The target is the Fe2+ transport system protein FeoA from Actinomycetes.

Target sequence: MTRNLSDCDPGDACTLRRVLGPRPQARRLLELGLVPGTALRVVARGATGGLLVAAGTARVAVDATVARLLVVDAPAAA

Starting nanobody, numbered sequentially along the chain: EVQLVESGGGLVQPGGSLRLSCAASGFTIDDHVVAWFRQAPGKEREGVSGIMEYFGQTYYADSVKGRFTISSDNAKNTVYLQMNSLRPEDTAVYYCARAHPGFVIVDRDASYPYWGKGTLVTVSS

All structures and binding outcomes here are computed, and none has been measured.

## Variant 1

What does Phe55→Met + Phe103→Tyr + Val104→Leu do to the starting nanobody?

The calculation disfavors it and finds no reliable pose. In the starting design, Phe55 of CDR2 lies against target Gly46, Gly50, Leu51, Leu52 and Ala61. In CDR3, Phe103 meets target Leu29, Leu32, Leu34, Val60 and Val62, while Val104 hydrogen-bonds to target Ala61, backbone to backbone. A tyrosine hydroxyl may suit that nonpolar patch poorly.

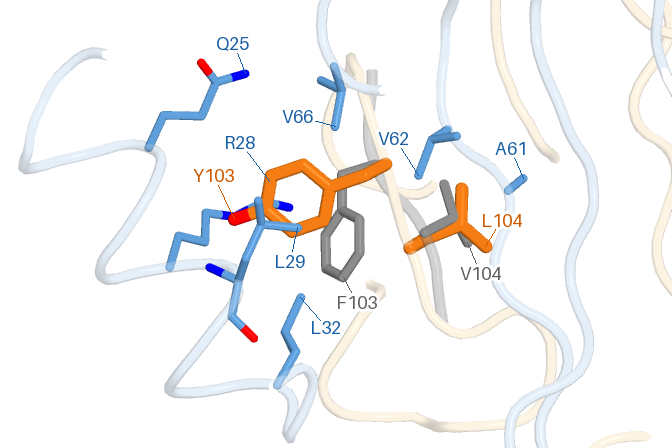
Phe103→Tyr and Val104→Leu near target Leu29, Leu32 and Ala61, with old side chains gray, new ones orange and target residues blue. In every panel, a dashed line is a polar contact in that particular model; a bond that most other predictions lack is treated as absent in the text.

## Variant 2

How does Val33→Leu + His100→Gly + Ile105→Leu fare?

It is predicted to be tolerated, without gain, so the starting design remains the current lead. Leu105 rests on target Leu32 as isoleucine did, and the other swaps remove only faint contacts. Gly102 gains a hydrogen bond to target Asp63, while Phe55 loses target Ala61.

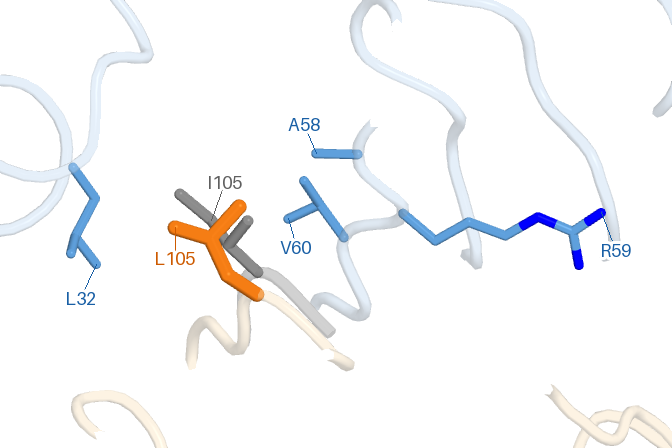
Ile105→Leu beside target Leu32 and Val60.

## Variant 3

What follows from Met52→Trp + His100→Gln + Arg108→Met?

Predicted binding diminishes, and the pose becomes uncertain. Met52 lay against target Leu52, where tryptophan may be too bulky. Methionine also lacks the donor groups with which Arg108 hydrogen-bonded to the backbone of target Leu32.

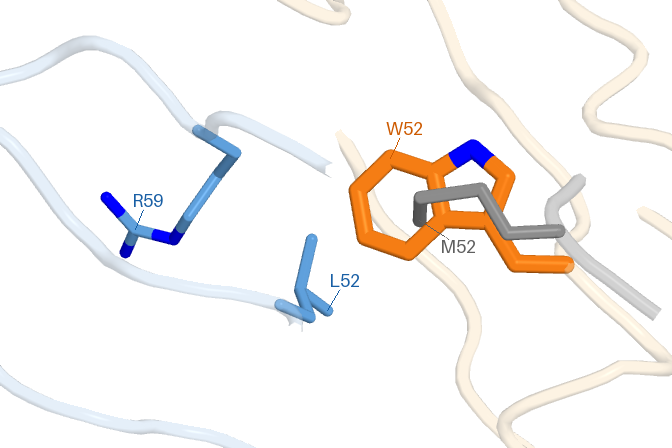
Met52→Trp beside target Leu52 and Arg59.

## Variant 4

What is the effect of Gly102→Phe + Val106→Ala + Ala110→Leu?

The set is predicted to be damaging and yields no dependable pose. Gly102 and Val106 made backbone hydrogen bonds with target Asp63 and Arg59, respectively. A ring at 102 could crowd this pairing, and alanine offers less surface than valine to Arg59.

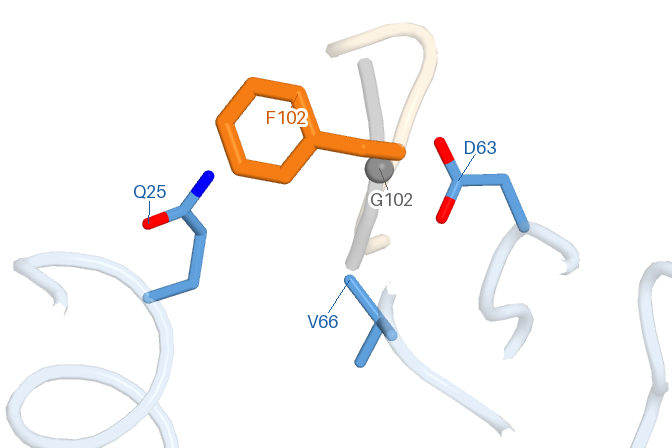
Gly102→Phe near target Gln25, Asp63 and Val66.

## Variant 5

How does the calculation judge Val34→Ile + Tyr54→Glu + Pro113→Gly?

It favors this variant, which becomes the current lead. Tyr54 rested on target Thr48 and hydrogen-bonded to it. Glu54 keeps a bond to Thr48, adds bonding to its backbone and lies against target Gly46. A carboxylate plausibly suits this loop's hydrogen-bond donors. Binder positions 34 and 113 make no lasting target contact but could contribute indirectly.

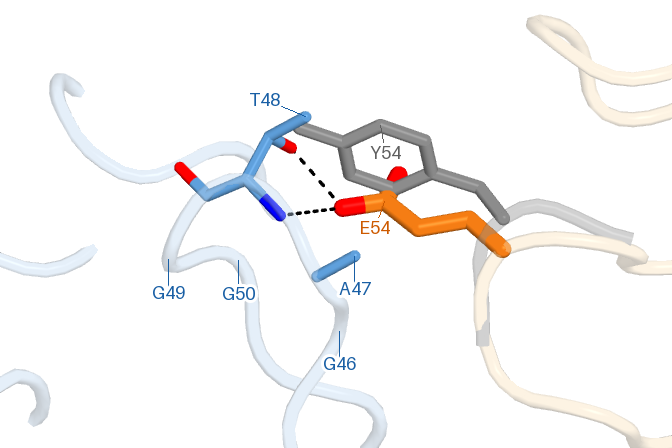
Tyr54→Glu beside target Gly46, Ala47 and Thr48.

## Variant 6

What happens with Glu54→Ile + Phe103→Gln + Ile105→Phe?

The swaps are predicted to be severely damaging, with no trustworthy pose. Isoleucine cannot reproduce the side-chain hydrogen bonding of Glu54, and glutamine brings a polar amide to the patch around target Leu29 and Val62. Either could explain the loss, as could extra bulk at 105.

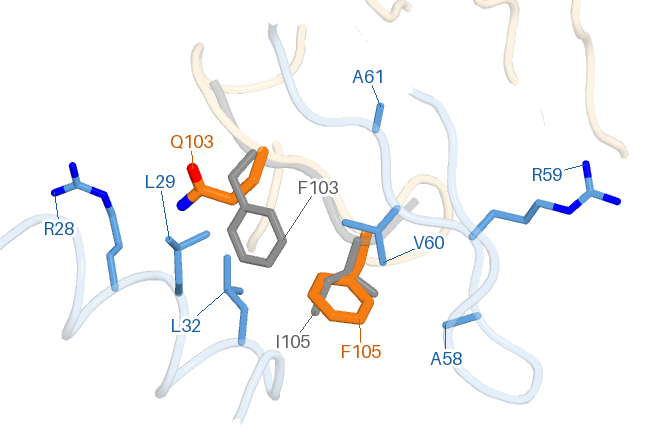
Phe103→Gln and Ile105→Phe near target Leu29, Leu32 and Val60.

## Variant 7

Where does Phe55→Trp + Gly102→Asp + Phe103→His leave binding?

Predicted binding diminishes sharply, and no pose is convincing. Phe55 in the current lead also reaches target Ala44 and Arg45, a close fit that tryptophan may overfill. Asp102 would put a negative charge near target Asp63, and histidine is polar for the patch at 103.

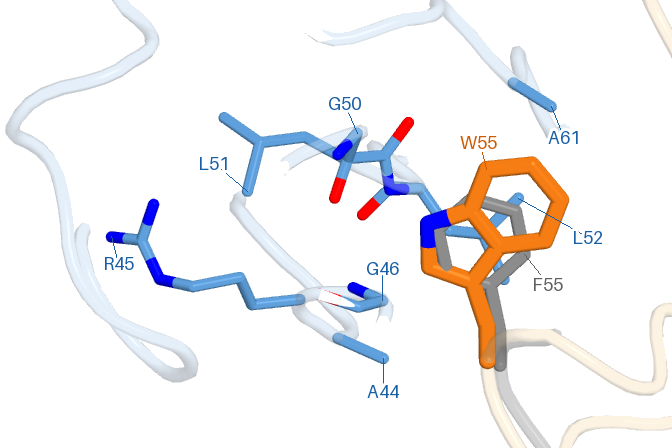
Phe55→Trp among target Ala44, Gly46, Gly50 and Leu52.

## Variant 8

What comes of Gln57→Asn + Gly102→Ile + Phe103→Leu?

The calculation strongly disfavors it and cannot place the nanobody reliably. Gln57 touched target Leu52, which asparagine may be too short to reach. Leucine keeps 103 nonpolar, so suspicion also falls on the branched side chain at 102, where glycine paired with target Asp63.

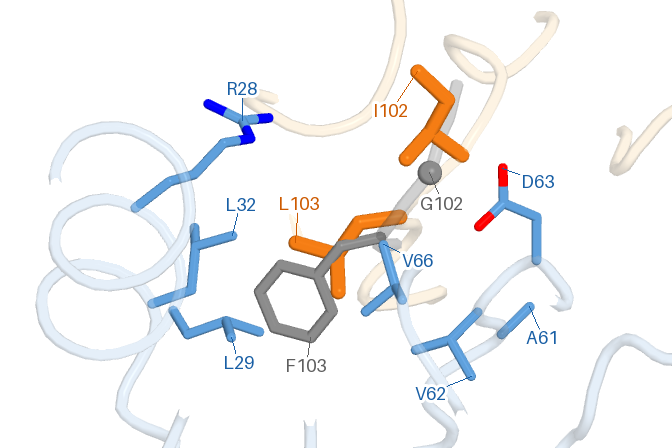
Phe103→Leu and Gly102→Ile near target Leu29, Leu32 and Asp63.

## Variant 9

How does Phe103→Ile + Ile105→Val + Ser111→Thr compare with the current lead?

It is predicted to be advantageous, and all three swaps carry forward. Ile103 meets the same target residues as phenylalanine, so a ring is not required. Val105 adds target Val60 to its Leu32 contact, and Thr111 now reaches Leu32. Gln57 also gains target Val43, and the backbone of Ala110 hydrogen-bonds to target Arg28. Compact branched side chains may fit better together around Leu32.

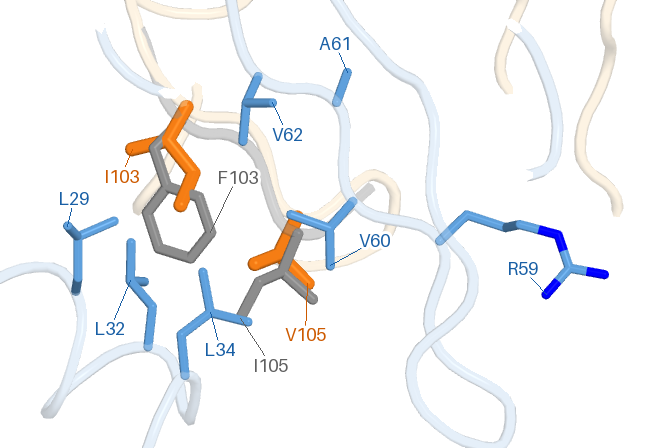
Phe103→Ile and Ile105→Val against target Leu29, Leu32, Val60 and Val62.

## Variant 10

What does His100→Leu + Val104→Thr + Ala110→Ser bring?

These swaps are predicted to boost binding, making this the current lead. Thr104 keeps the backbone bond with target Ala61, and Leu100 only grazes target Arg28. Ser110 gives up the bond to Arg28 and just brushes target Leu32, while Ile103 loses target Leu34. The contacts do not explain the gain.

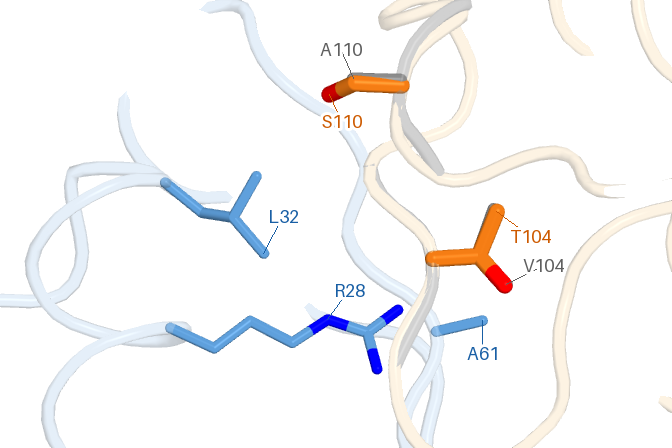
Val104→Thr and Ala110→Ser near target Ala61, Arg28 and Leu32.

## Variant 11

What is predicted for Asp31→Ser + Ala99→Gly + Thr104→Val?

The change is tolerated in the calculation, but offers no advantage and is not kept. Binder positions 31 and 99 have no persistent target contact either way. Valine, similar in shape to threonine, preserves the backbone bond with target Ala61, suggesting that the hydroxyl at 104 is dispensable.

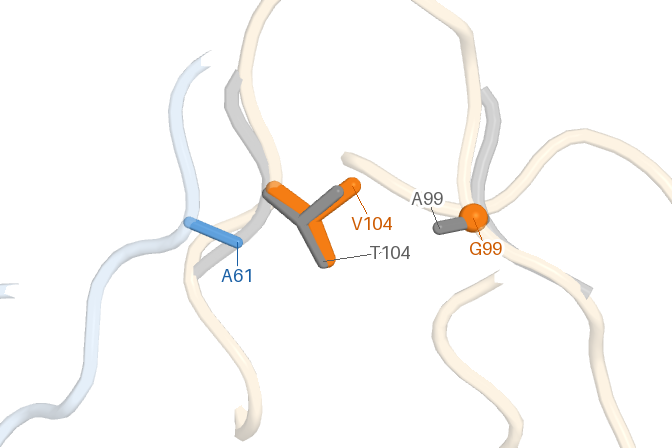
Thr104→Val and Ala99→Gly, shown with target Ala61.

## Variant 12

And what of Glu54→Arg + Gln57→Ser + Thr104→Val?

This combination is disfavored by the calculation. Arg54 loses the hydrogen bonds to target Thr48, and Ser57 loses target Val43 and only skims Leu52. Val104 keeps its backbone bond and was tolerated in variant 11, so the CDR2 swaps are the likelier cause.

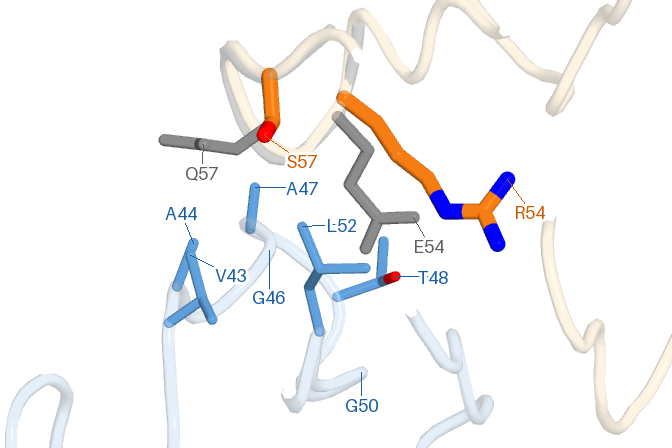
Glu54→Arg and Gln57→Ser near target Val43, Thr48 and Leu52.

## Variant 13

How does the nanobody respond to Gly102→Met + Thr104→Tyr + Val106→Tyr?

Binding is predicted to diminish greatly, with no credible pose. The replaced residues paired their backbones with target Asp63, Ala61 and Arg59, like a strand joining a sheet. Larger side chains may keep the chains from drawing close enough.

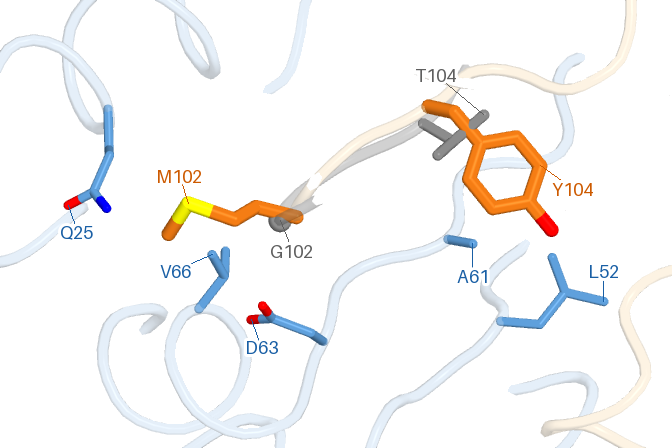
Gly102→Met and Thr104→Tyr near target Leu52, Ala61 and Asp63.

## Variant 14

What results from Leu100→Phe + Thr104→Asn + Thr111→Met?

The calculation strongly disfavors it. Each new residue keeps its predecessor's contact, although Gln57 loses target Val43 and Gly102 loses a hydrogen bond to target Asp63. These shifts hardly explain so large a drop. Asparagine may support a strand shape at 104 less well than threonine or valine, which branch close to the backbone.

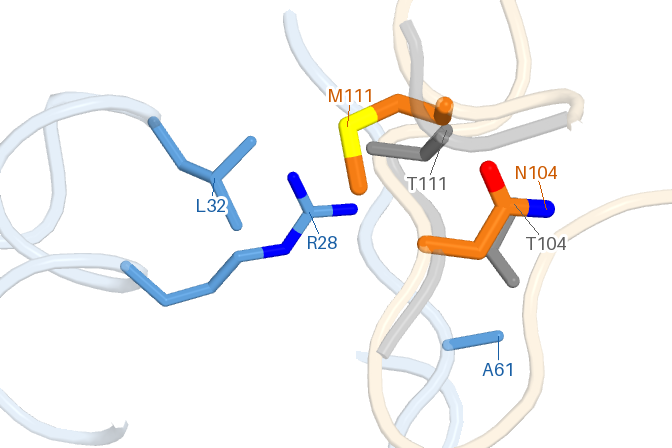
Thr104→Asn and Thr111→Met near target Ala61, Arg28 and Leu32.

## Variant 15

Which way does Gln57→Thr + Val105→Ile + Ser110→Arg move the prediction?

It is predicted to be damaging. The backbone of Arg110 bonds to target Arg28, and Ile105 keeps valine's contacts, but Thr57 loses target Val43. Ile103 regains target Leu34, yet both it and Arg108 lose their packing on target Leu32. Poorer coverage of Leu32 may outweigh the new bond.

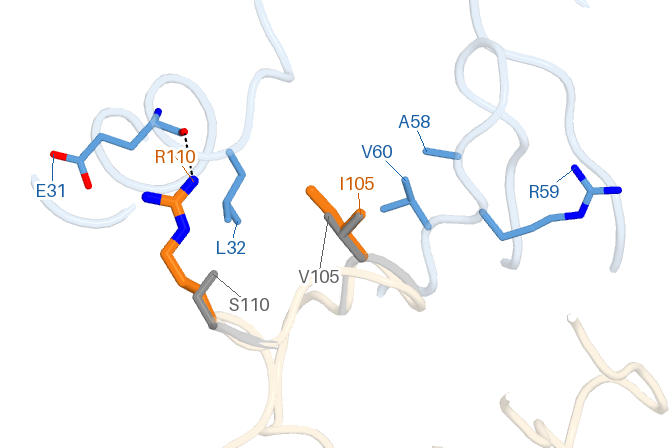
Val105→Ile and Ser110→Arg near target Glu31, Leu32 and Val60.

## Variant 16

What does the calculation make of Val33→Arg + Glu54→Asp + Thr111→Tyr?

It predicts heavy damage to binding. Asp54 keeps the charge but loses the bonds to target Thr48, probably because it is shorter. Gln57 trades target Val43 for Ala44, and Arg108 leaves target Leu32. Added packing by Arg33 on target Ala61 and Tyr111 on target Arg28 does not compensate.

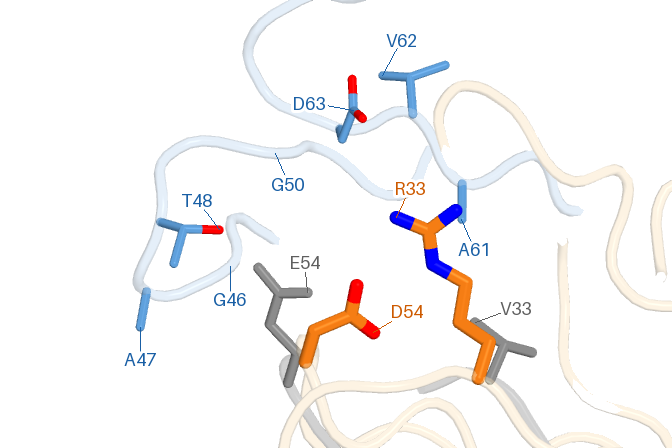
Glu54→Asp and Val33→Arg near target Thr48, Ala61 and Asp63.

## Variant 17

How does Ile103→Ala + Thr104→Ser + Arg108→Val turn out?

It is strongly disfavored by the calculation, and no reliable pose emerges. Alanine probably leaves a gap where Ile103 met target Leu29, Leu32, Val60 and Val62. Serine removes the branching at 104, and Val108 may fall short of target Leu32.

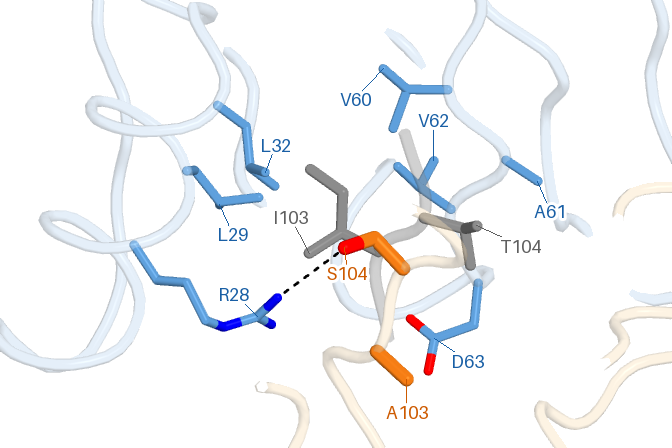
Ile103→Ala and Thr104→Ser near target Leu29, Leu32, Ala61 and Val62.

## Variant 18

What should be expected of Glu54→Pro + Gln57→His + Val105→Thr?

Predicted binding diminishes steeply. His57 keeps glutamine's contacts, but Pro54 makes no hydrogen bonds to target Thr48. Thr105 only skims target Leu32 and Val60, where valine sat snugly, suggesting that a hydroxyl is a poor substitute for a methyl here.

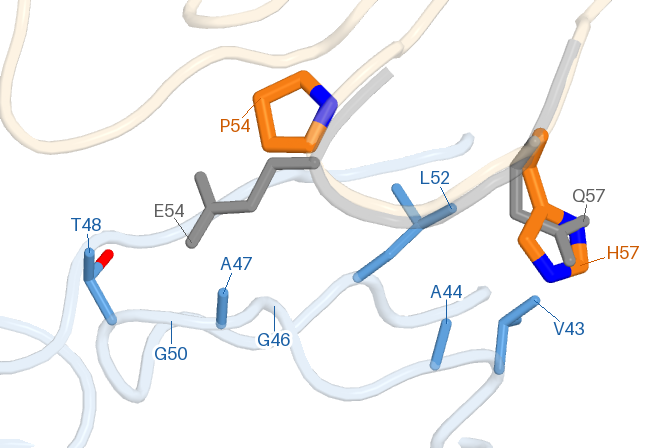
Gln57→His and Glu54→Pro near target Val43, Thr48 and Leu52.

## Variant 19

What is the outcome of Phe55→Tyr + Tyr59→Phe + Val106→Tyr?

The set is predicted to be damaging. Tyr55 keeps its packing and adds a hydrogen bond to the backbone of target Leu51, while binder Phe59 settles against target Leu52 and Arg59. However, Tyr106 loses the backbone bond with Arg59, and among other shifts Ile103 trades target Val60 for Val66. Disrupted CDR3 pairing may cost more than CDR2 gains.

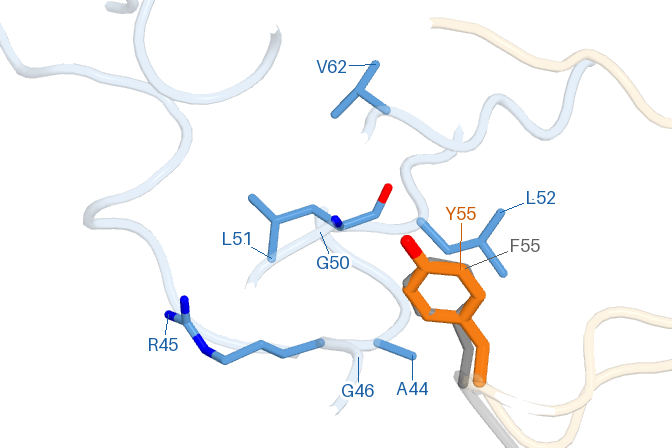
Phe55→Tyr among target Gly46, Gly50, Leu51 and Leu52.

## What the predictions favor

Variant 10 is the best design overall. It combines the swaps of variants 5, 9 and 10, has a confidently modelled interface and is predicted to bind far better than the starting nanobody.

Final sequence: EVQLVESGGGLVQPGGSLRLSCAASGFTIDDHVIAWFRQAPGKEREGVSGIMEEFGQTYYADSVKGRFTISSDNAKNTVYLQMNSLRPEDTAVYYCARALPGITVVDRDSTYGYWGKGTLVTVSS

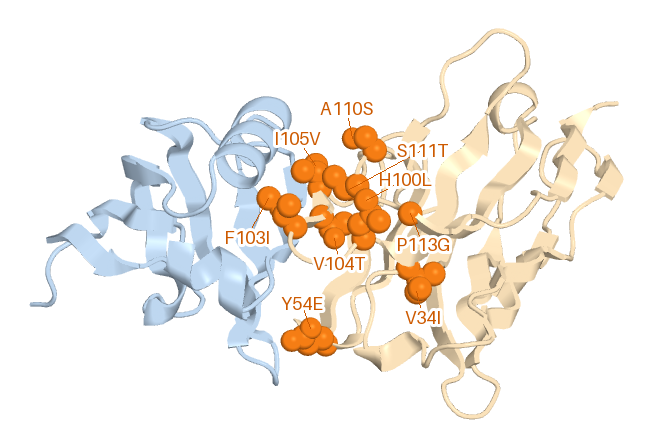
The final complex, with the target pale blue, the binder pale orange and side chains that differ from the start as orange spheres.

Because swaps always came in groups, each position's preference is an inference. In CDR3, the predictions favor backbone pairing with target Asp63, Ala61 and Arg59, supplied by Gly102, threonine or valine at 104, and Val106. Alongside it, the target's nonpolar patch of Leu29, Leu32, Val60 and Val62 suits Ile103 and Val105, with Arg108 and Thr111 helping to cover Leu32.

In CDR2, they favor glutamate at 54, long enough to hydrogen-bond to target Thr48, and a phenylalanine ring at 55 over target Gly46, Gly50 and Leu52. Met52 and Gln57 also rest on Leu52, with the glutamine extending to target Val43.

The predictions argue against any side chain at 102, polar or tiny residues at 103, bulky rings at 104 or 106, and shorter residues at 54 or 57. They also disfavor designs that gain contacts at the edges while giving up the CDR3 backbone pairing or the bonds to target Thr48.